Scientist: The target is an RCK C-terminal domain-containing protein from unclassified Synechococcaceae: MKDIAPVTMQVWIQPHSLYAGKRLSDIPLPEGCYLLGLVRDHRLLEDNSDLEIEINDYILAVALDPTHTAHLDSVLKRIEKHIEMTGAE

The starting binder is a nanobody: DVQLVESGGGVVQPGGSLRLSCVASGYSSRFQILGWYRQAPGKEREKVAHIVNPSITDYADSAKGRFTISRDESKNTVYLQMNSLRPEDTAAYYCRARVFSTGEIYWGQGTLVTVSS

Computed backbone of the complex, before any changes:
Amino acid sequence: MKDIAPVTMQVWIQPHSLYAGKRLSDIPLPEGCYLLGLVRDHRLLEDNSDLEIEINDYILAVALDPTHTAHLDSVLKRIEKHIEMTGAE
Amino acid sequence: DVQLVESGGGVVQPGGSLRLSCVASGYSSRFQILGWYRQAPGKEREKVAHIVNPSITDYADSAKGRFTISRDESKNTVYLQMNSLRPEDTAAYYCRARVFSTGEIYWGQGTLVTVSS
């Protein structure tokens, strides 16, 4: 059983992130993926409360199986859509 | 049936060094956050350091620059290298592991570190 180990990811929360201002519990995690917390100002903040996500946080997550990393990455990197920029703001 | 066993504590003079070890068994491949905490007599237990992997570590201010946390995944062991020890570092040191799939936290029984002249 070689090289099959959980993959930890650190994903930057950009200004346009869908999750800025949301809680860690609001993230729709793929199966087999888990949140560890976030990194803010070089500090690890564990996911042991309903932390509010701020711009420039790094979400810290783990995929149990490396084959899930693409799904996890895509979920965590969701941003406000470029659906023609509604013009509403 | 997670078990954490610390070792490496002892008595050392100020300015000395110690290396603590913590061997984890049970859900060894599933620990995502490993760390060290300490509790001095009459004080609350406090974080010393956490590690997820070599790129993601976190230290209490009192430990920065003097202590280094590391892990050896092949041995399911986490280490705390403590340099430039001071009397205020005297405490029971506890290994801590958090399982990523359940969020459960496990503690070792502790190893005593005494820094005295």

How does it sit?

Colleague: Every structure and binding effect here is predicted, not measured. Numbering runs sequentially along each chain, without an antibody scheme.

The binder covers several strands and neighboring loops. In CDR3, Phe100 rests on a largely hydrophobic patch of target Pro6, Tyr34, Val62 and Leu64, while binder Arg96 and Arg98 form salt bridges with target Glu46. CDR1 lies against target Leu36, Leu44 and Glu46, and CDR2 reaches target Thr8, Gln10, Arg43 and Leu60.

Scientist: True or false: with p.Arg96Ile/p.Phe100Arg, it no longer binds as well as the start, our first baseline.

Colleague: True, predicted binding is far worse. The swaps remove a salt bridge to target Glu46 and put a charge where a ring covered the hydrophobic patch. No reliable pose emerges, and either swap could be responsible.

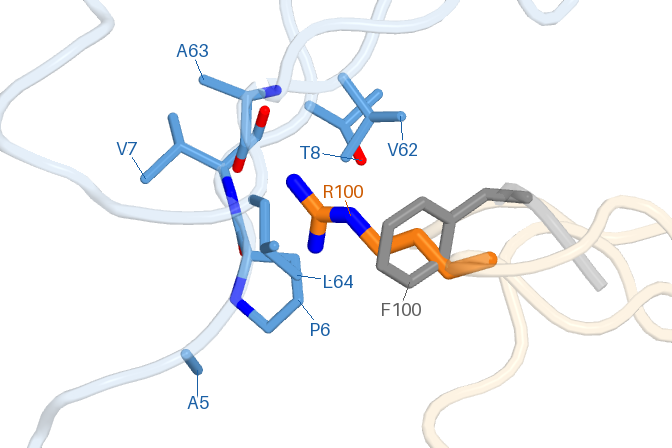
Here p.Phe100Arg is overlaid on the earlier pose near target Pro6, Val62 and Leu64, with the old side chain gray, the new one orange and target residues blue. Dashes in these pictures mark polar contacts in a single prediction; only those that persist from model to model count as bonds in the text.

Scientist: Is p.Ile33Val/p.Val52Ala neutral for binding?

Colleague: No, it's predicted to be very detrimental. Binder Ile33 in CDR1 touches target Leu44 and Glu46, and Val52 in CDR2 meets target Thr8. Shortening both may loosen the packing, though the variant cannot be placed with confidence.

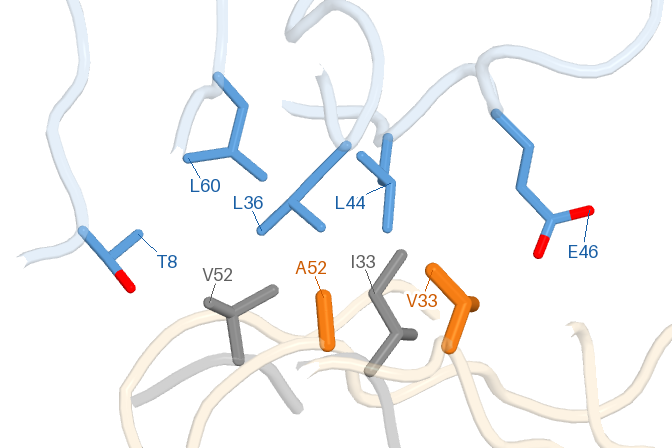
The swaps p.Ile33Val/p.Val52Ala appear with target Thr8, Leu44 and Glu46.

Scientist: How does binding shift, if at all, with p.Gln32Pro/p.Ile56Tyr?

Colleague: Sharply downward in the prediction. Binder Gln32 lay against target Leu36, and binder Ile56 against target Gln10 and Leu60. Proline may distort CDR1, or tyrosine may crowd the strands, but there is no dependable pose to check.

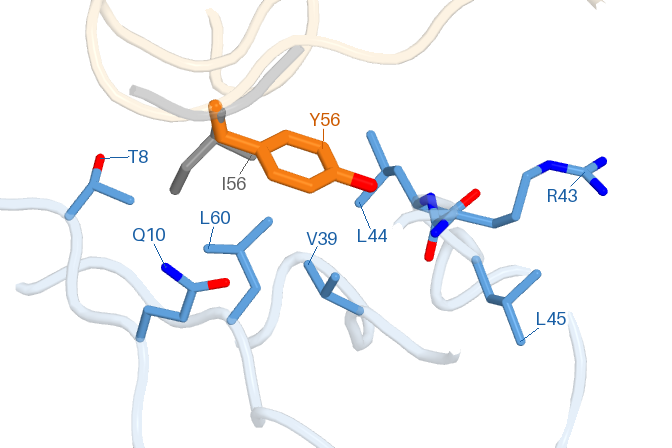
The swap p.Ile56Tyr is overlaid on the earlier pose near target Thr8, Gln10 and Leu60.

Scientist: Does p.Asn53Ser/p.Ser101Thr make a better binder?

Colleague: Yes, it's predicted to, and it becomes the baseline. Binder Thr101 keeps target Tyr34 and adds Leu64, plausibly through its extra methyl group. Position 53 gives up a faint contact with target Thr8. Elsewhere, binder Phe31 reaches target Leu64 and framework Asp61 pairs with target Arg43, while binder Ile33 leaves target Leu44. Neither swap can take sole credit.

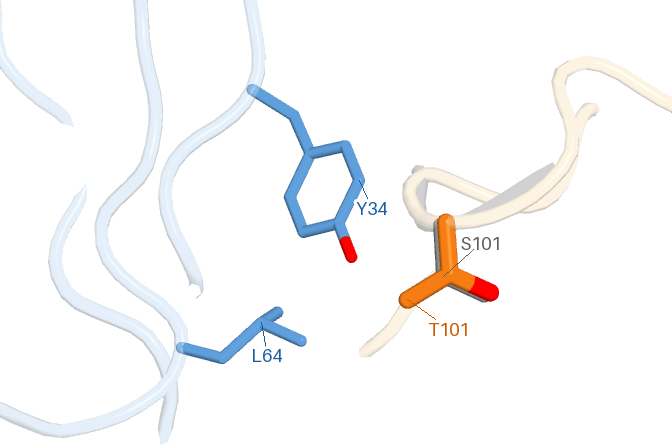
The swap p.Ser101Thr appears with target Tyr34 and Leu64.

Scientist: True or false: p.Ile33Trp/p.Thr101Asp/p.Gly103Lys binds less well than this baseline.

Colleague: True, far less well by prediction. Binder Ile33 touched target Leu36, binder Thr101 touched target Tyr34 and Leu64, and CDR3's Gly103 had no lasting partner. Bulk and two charges arrive together, and the uncertain pose leaves the cause open.

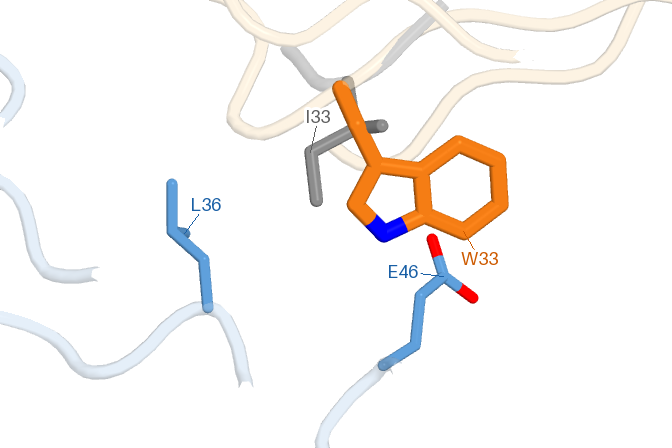
The swap p.Ile33Trp is overlaid on the earlier pose beside target Leu36 and Glu46.

Scientist: Is p.Phe31Leu/p.Tyr59Gly a neutral change?

Colleague: No, it's computed to be detrimental. Leucine in CDR1 loses the ring's hold on target Pro6 and Leu64. Binder Tyr59 only grazed target Arg43, but glycine loses even that and may make CDR2 floppier.

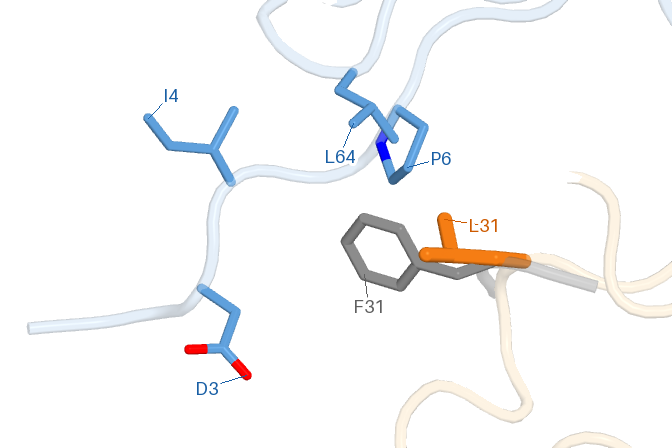
The swap p.Phe31Leu appears with target Pro6 and Leu64.

Scientist: Can you tell me how binding shifts with p.Ile33Trp/p.Asp58Leu/p.Thr101Asp?

Colleague: Modelled binding falls steeply. Binder Asp58 had a salt bridge to target Arg43 and a hydrogen bond to the backbone of target Leu44, and a leucine side chain can make neither. But the other two swaps also featured in an earlier variant that likewise had no clear pose, so leucine may not be the cause.

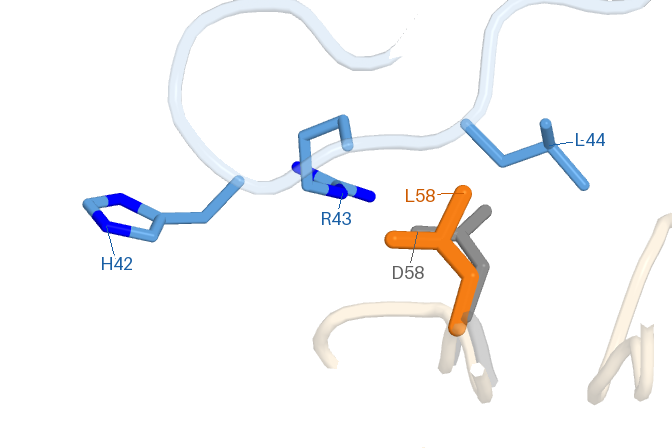
The swap p.Asp58Leu is overlaid on the earlier pose near target His42, Arg43 and Leu44.

Scientist: Does p.Phe31Tyr/p.Tyr59His/p.Phe100Glu improve the binder?

Colleague: No, it's predicted to be much worse, with no settled placement. Binder Phe100 sat on target Pro6, Leu36 and Val62, where burying a carboxylate should be costly. The other swaps, beside target Pro6 and Arg43, may contribute.

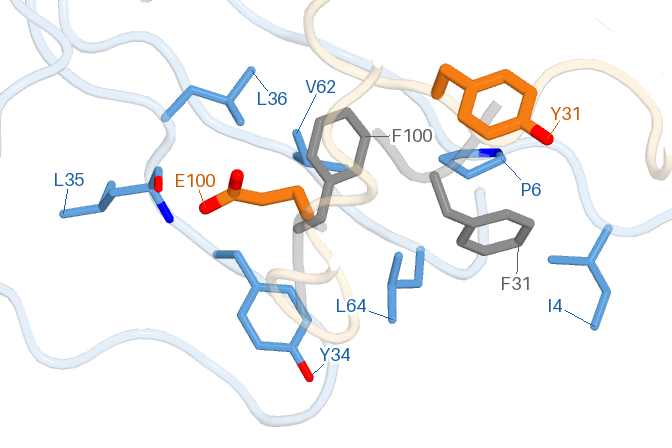
The swaps p.Phe31Tyr/p.Phe100Glu appear with target Pro6, Leu36, Val62 and Leu64.

Scientist: True or false: p.Gln32Met/p.Asp58Leu/p.Thr101Asp weakens binding.

Colleague: False; predicted binding improves, and this becomes the baseline. Binder Leu58 trades aspartate's polar bonds for hydrophobic contact with target Val39 and Leu44. Binder Asp101 still lies on target Tyr34 and Leu64, and position 32 has no stable contact before or after. Framework Lys47 gains a hydrogen bond to the backbone of target Leu44, and binder Ser53 gains one to target Thr8. Binder Phe31 and Arg98 release target Leu64 and Asp47, respectively.

The same swaps at 58 and 101 fared badly alongside p.Ile33Trp, so their company evidently matters.

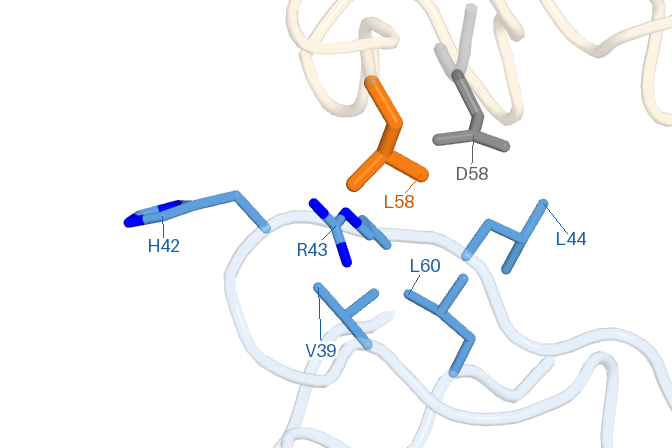
The swap p.Asp58Leu appears with target Val39, Arg43 and Leu44.

Scientist: Is p.Arg30Tyr/p.Phe31Leu/p.Ile56Val neutral?

Colleague: No, the predicted loss is large. Both CDR1 positions keep target Pro6, though position 30 loses target Ala5. Binder Ile56 spanned target Thr8, Met9, Gln10 and Leu60, whereas valine only skims that surface, suggesting that isoleucine's extra reach is useful.

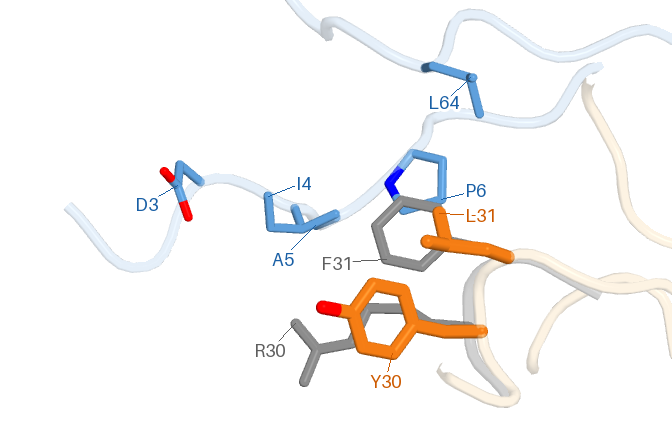
The swaps p.Arg30Tyr/p.Phe31Leu appear with target Asp3, Ala5 and Pro6.

Scientist: Which way, if any, does binding move with p.Phe100Tyr/p.Gly103Lys?

Colleague: Upward in the prediction, so both swaps join the baseline. Tyrosine covers the same target residues as phenylalanine: Pro6, Thr8, Leu36, Val62 and Leu64. Lysine reaches the backbone of target Leu35 with a hydrogen bond that glycine lacked. The gain comes although binder Val52 and Ile56 ease away from target Thr8.

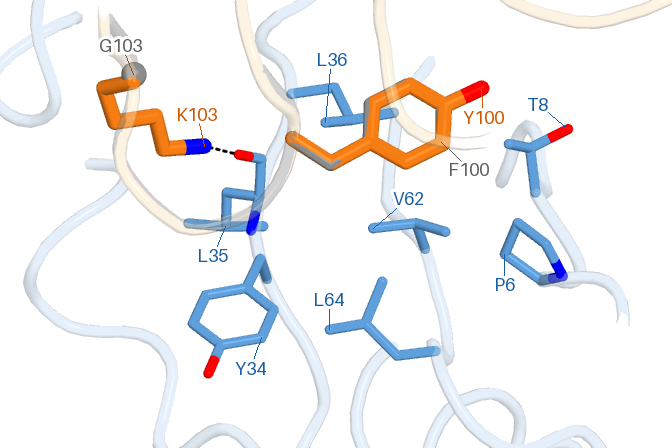
The swaps p.Phe100Tyr/p.Gly103Lys appear with target Pro6, Leu35, Leu36 and Val62.

Scientist: Does p.Val52Ile/p.Tyr100Phe make a better binder?

Colleague: No, a worse one as modelled. Isoleucine firms up a light contact with target Thr8, and phenylalanine keeps all of tyrosine's partners, so the contacts don't explain the drop. The hydroxyl may help, or the extra bulk at 52 may hurt.

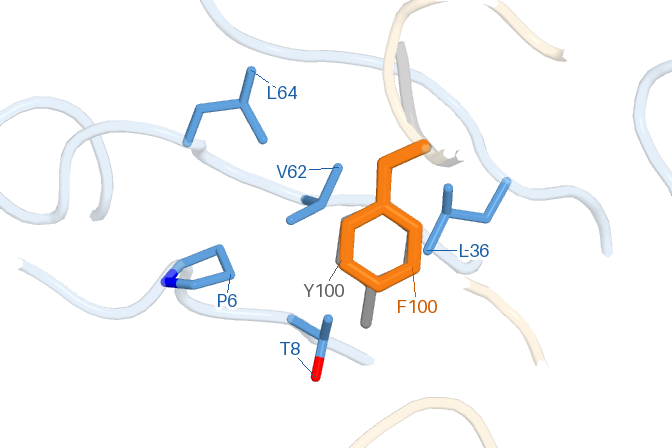
The swap p.Tyr100Phe appears with target Pro6, Thr8, Leu36 and Val62.

Scientist: True or false: p.Asp101Tyr/p.Lys103Leu binds less well than the baseline.

Colleague: True, by a wide predicted margin. Binder Leu103 touches target Asn48 but loses the hydrogen bond to target Leu35. Binder Tyr101 keeps target Tyr34 and Leu64, while its neighbor Tyr100 loses that leucine. The missing bond or crowding between the rings could account for it.

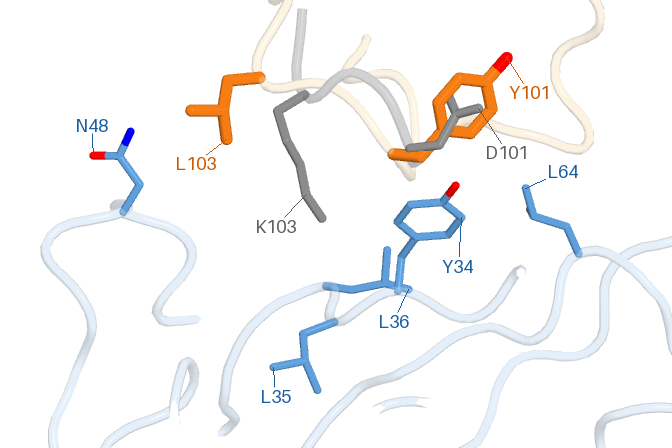
The swaps p.Asp101Tyr/p.Lys103Leu appear with target Tyr34, Leu35, Asn48 and Leu64.

Scientist: Is p.Ile33Trp/p.Leu34Phe neutral as far as binding goes?

Colleague: Yes, about neutral by prediction, so the baseline stays. Tryptophan extends from target Leu36 to Leu44 and Glu46, while binder position 34 stays off the interface. Binder Ile56 moves from target Leu60 toward Thr8 and Met9, and binder Arg98 loses packing against target Glu46, so gains and losses may cancel. Tryptophan can apparently fit in this setting.

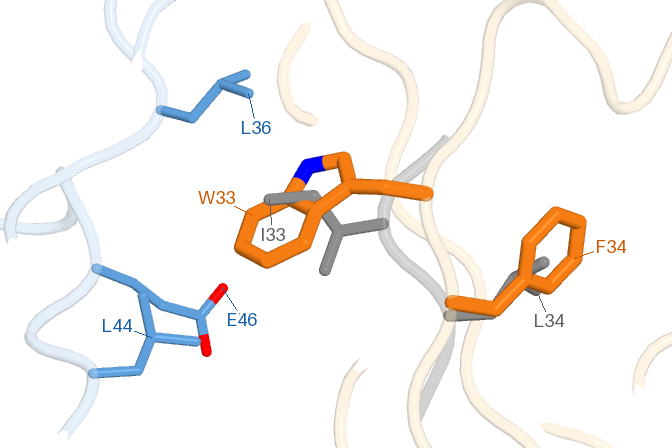
The swaps p.Ile33Trp/p.Leu34Phe appear with target Leu36, Leu44 and Glu46.

Scientist: How does binding shift, if at all, with p.Arg30Ile/p.Arg98Lys?

Colleague: Computed binding hardly moves, and neither swap is kept. Isoleucine gives up a salt bridge to target Asp3 but rests on target Ala5 and Pro6. Lysine preserves the bridge to target Glu46, adds one to Asp47 and hydrogen-bonds to Asn48, so either positive side chain seems to suit that target loop.

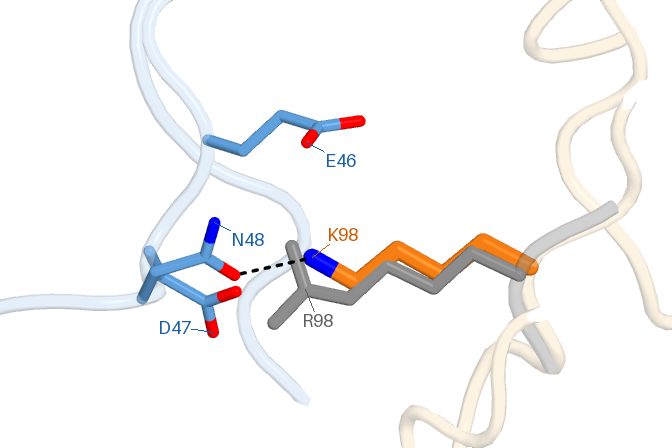
The swap p.Arg98Lys appears with target Glu46, Asp47 and Asn48.

Scientist: Does p.Leu58Arg/p.Tyr100Trp make it bind better?

Colleague: No, it's expected to bind far worse, and its placement is unresolved. Arginine replaces a hydrophobic contact with target Val39 and brings like charge near target Arg43. Tryptophan may also be too large for tyrosine's patch.

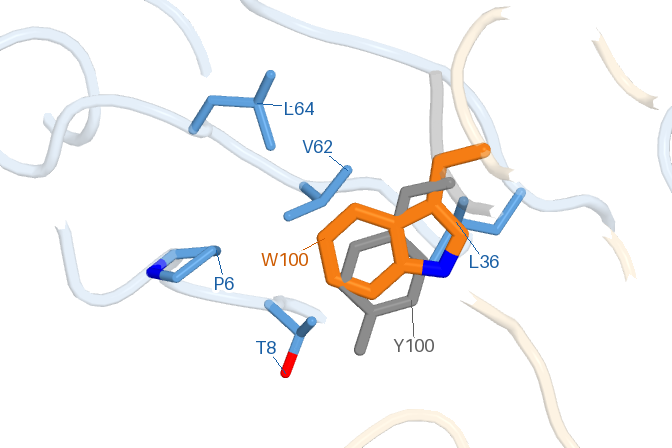
The swap p.Tyr100Trp appears with target Pro6, Leu36, Val62 and Leu64.

Scientist: True or false: with p.Phe31Tyr/p.Asp101Ser, binding falls below the baseline.

Colleague: False; it's predicted to bind about as well, and the baseline stands. Binder Tyr31 keeps a ring on target Pro6. Binder Ser101 holds target Tyr34, though it and its neighbor Tyr100 both lose target Leu64, apparently at little net cost.

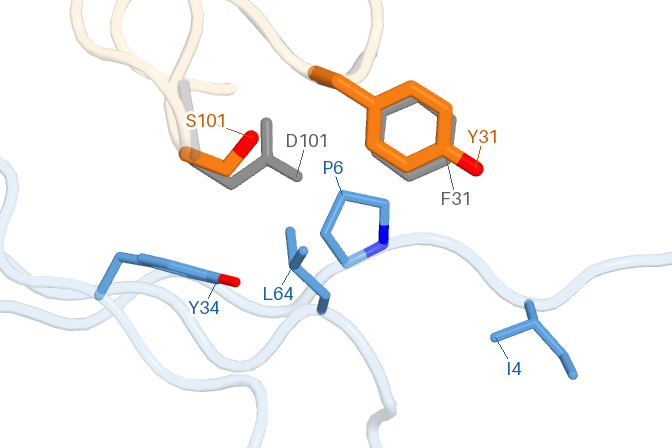
The swaps p.Phe31Tyr/p.Asp101Ser appear with target Pro6, Tyr34 and Leu64.

Scientist: Is p.Arg30Ile/p.Ile33Trp/p.Tyr100Phe a neutral change?

Colleague: No, it's modelled as detrimental. Binder Ile30 again loses target Asp3, binder Trp33 again spreads to target Leu44 and Glu46, and phenylalanine keeps tyrosine's contacts. The first two swaps each appeared in neutral variants, while both returns to phenylalanine fare worse. That suggests the hydroxyl matters, though no variant isolates it.

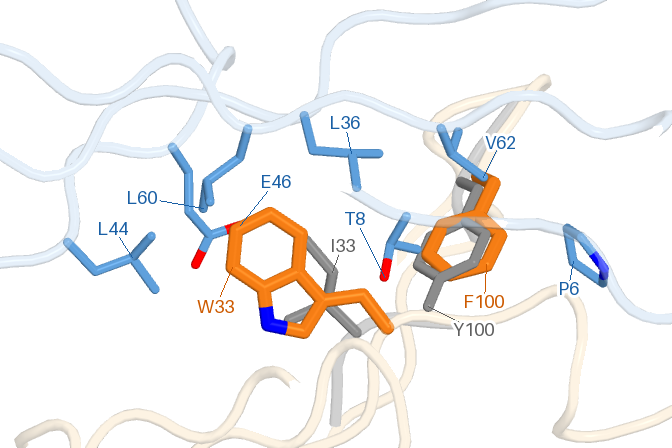
The swaps p.Ile33Trp/p.Tyr100Phe appear with target Pro6, Leu36, Leu44 and Glu46.

Scientist: Could you tell me how binding shifts with p.Arg30Asn/p.Ile56Pro/p.Arg98Glu?

Colleague: Far downward in the prediction, with no trustworthy pose. The swaps remove positive partners for target Asp3 and Glu46, and the new glutamate may repel the latter. Proline replaces the side chain on target Leu60 and could bend CDR2.

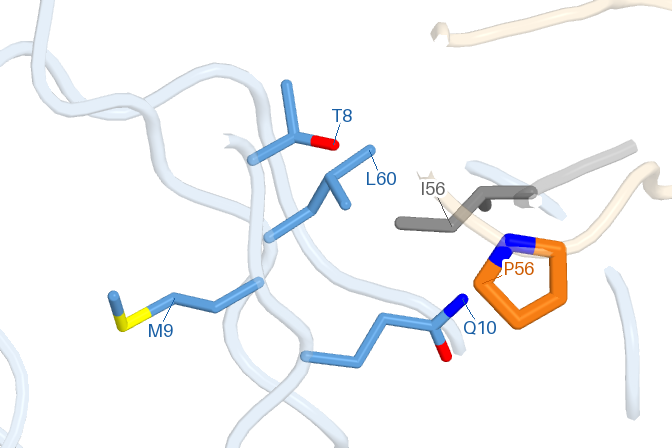
The swap p.Ile56Pro appears with target Thr8, Met9, Gln10 and Leu60.

Scientist: Which design comes out best overall?

Colleague: The one carrying p.Gln32Met/p.Asn53Ser/p.Asp58Leu/p.Phe100Tyr/p.Ser101Asp/p.Gly103Lys. It has a confidently modelled interface and is predicted to bind far better than the start.

Its sequence is: DVQLVESGGGVVQPGGSLRLSCVASGYSSRFMILGWYRQAPGKEREKVAHIVSPSITLYADSAKGRFTISRDESKNTVYLQMNSLRPEDTAAYYCRARVYDTKEIYWGQGTLVTVSS

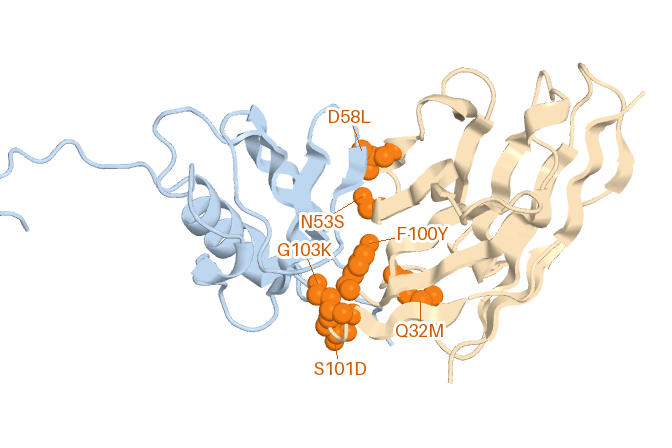
The whole final complex shows the target in pale blue and the binder in pale orange, with side chains that differ from the start as orange spheres.

Scientist: So what does this target want from a binder?

Colleague: The predictions favor a hydrophobic center with polar anchors around it, though the swaps came in groups, so individual preferences are inferred. Binder position 100 wants an aromatic ring, preferably tyrosine, on target Pro6, Thr8, Leu36, Val62 and Leu64. Supporting it are a ring at 31 on target Pro6, isoleucine at 33 on target Leu36, isoleucine at 56 on target Leu60 and leucine at 58 on target Val39.

Around that center, they favor positive side chains at binder 96 and 98 for target Glu46, aspartate at 61 for target Arg43, serine at 53 for target Thr8, and lysines at 47 and 103 that reach the target backbone. A small polar residue at 101 suits target Tyr34.

They disfavor variants that put a charge or tryptophan at binder position 100, remove positive charge from 96 or 98, take the ring from 31, or replace the isoleucine at 56 with something shorter, bulkier or more rigid.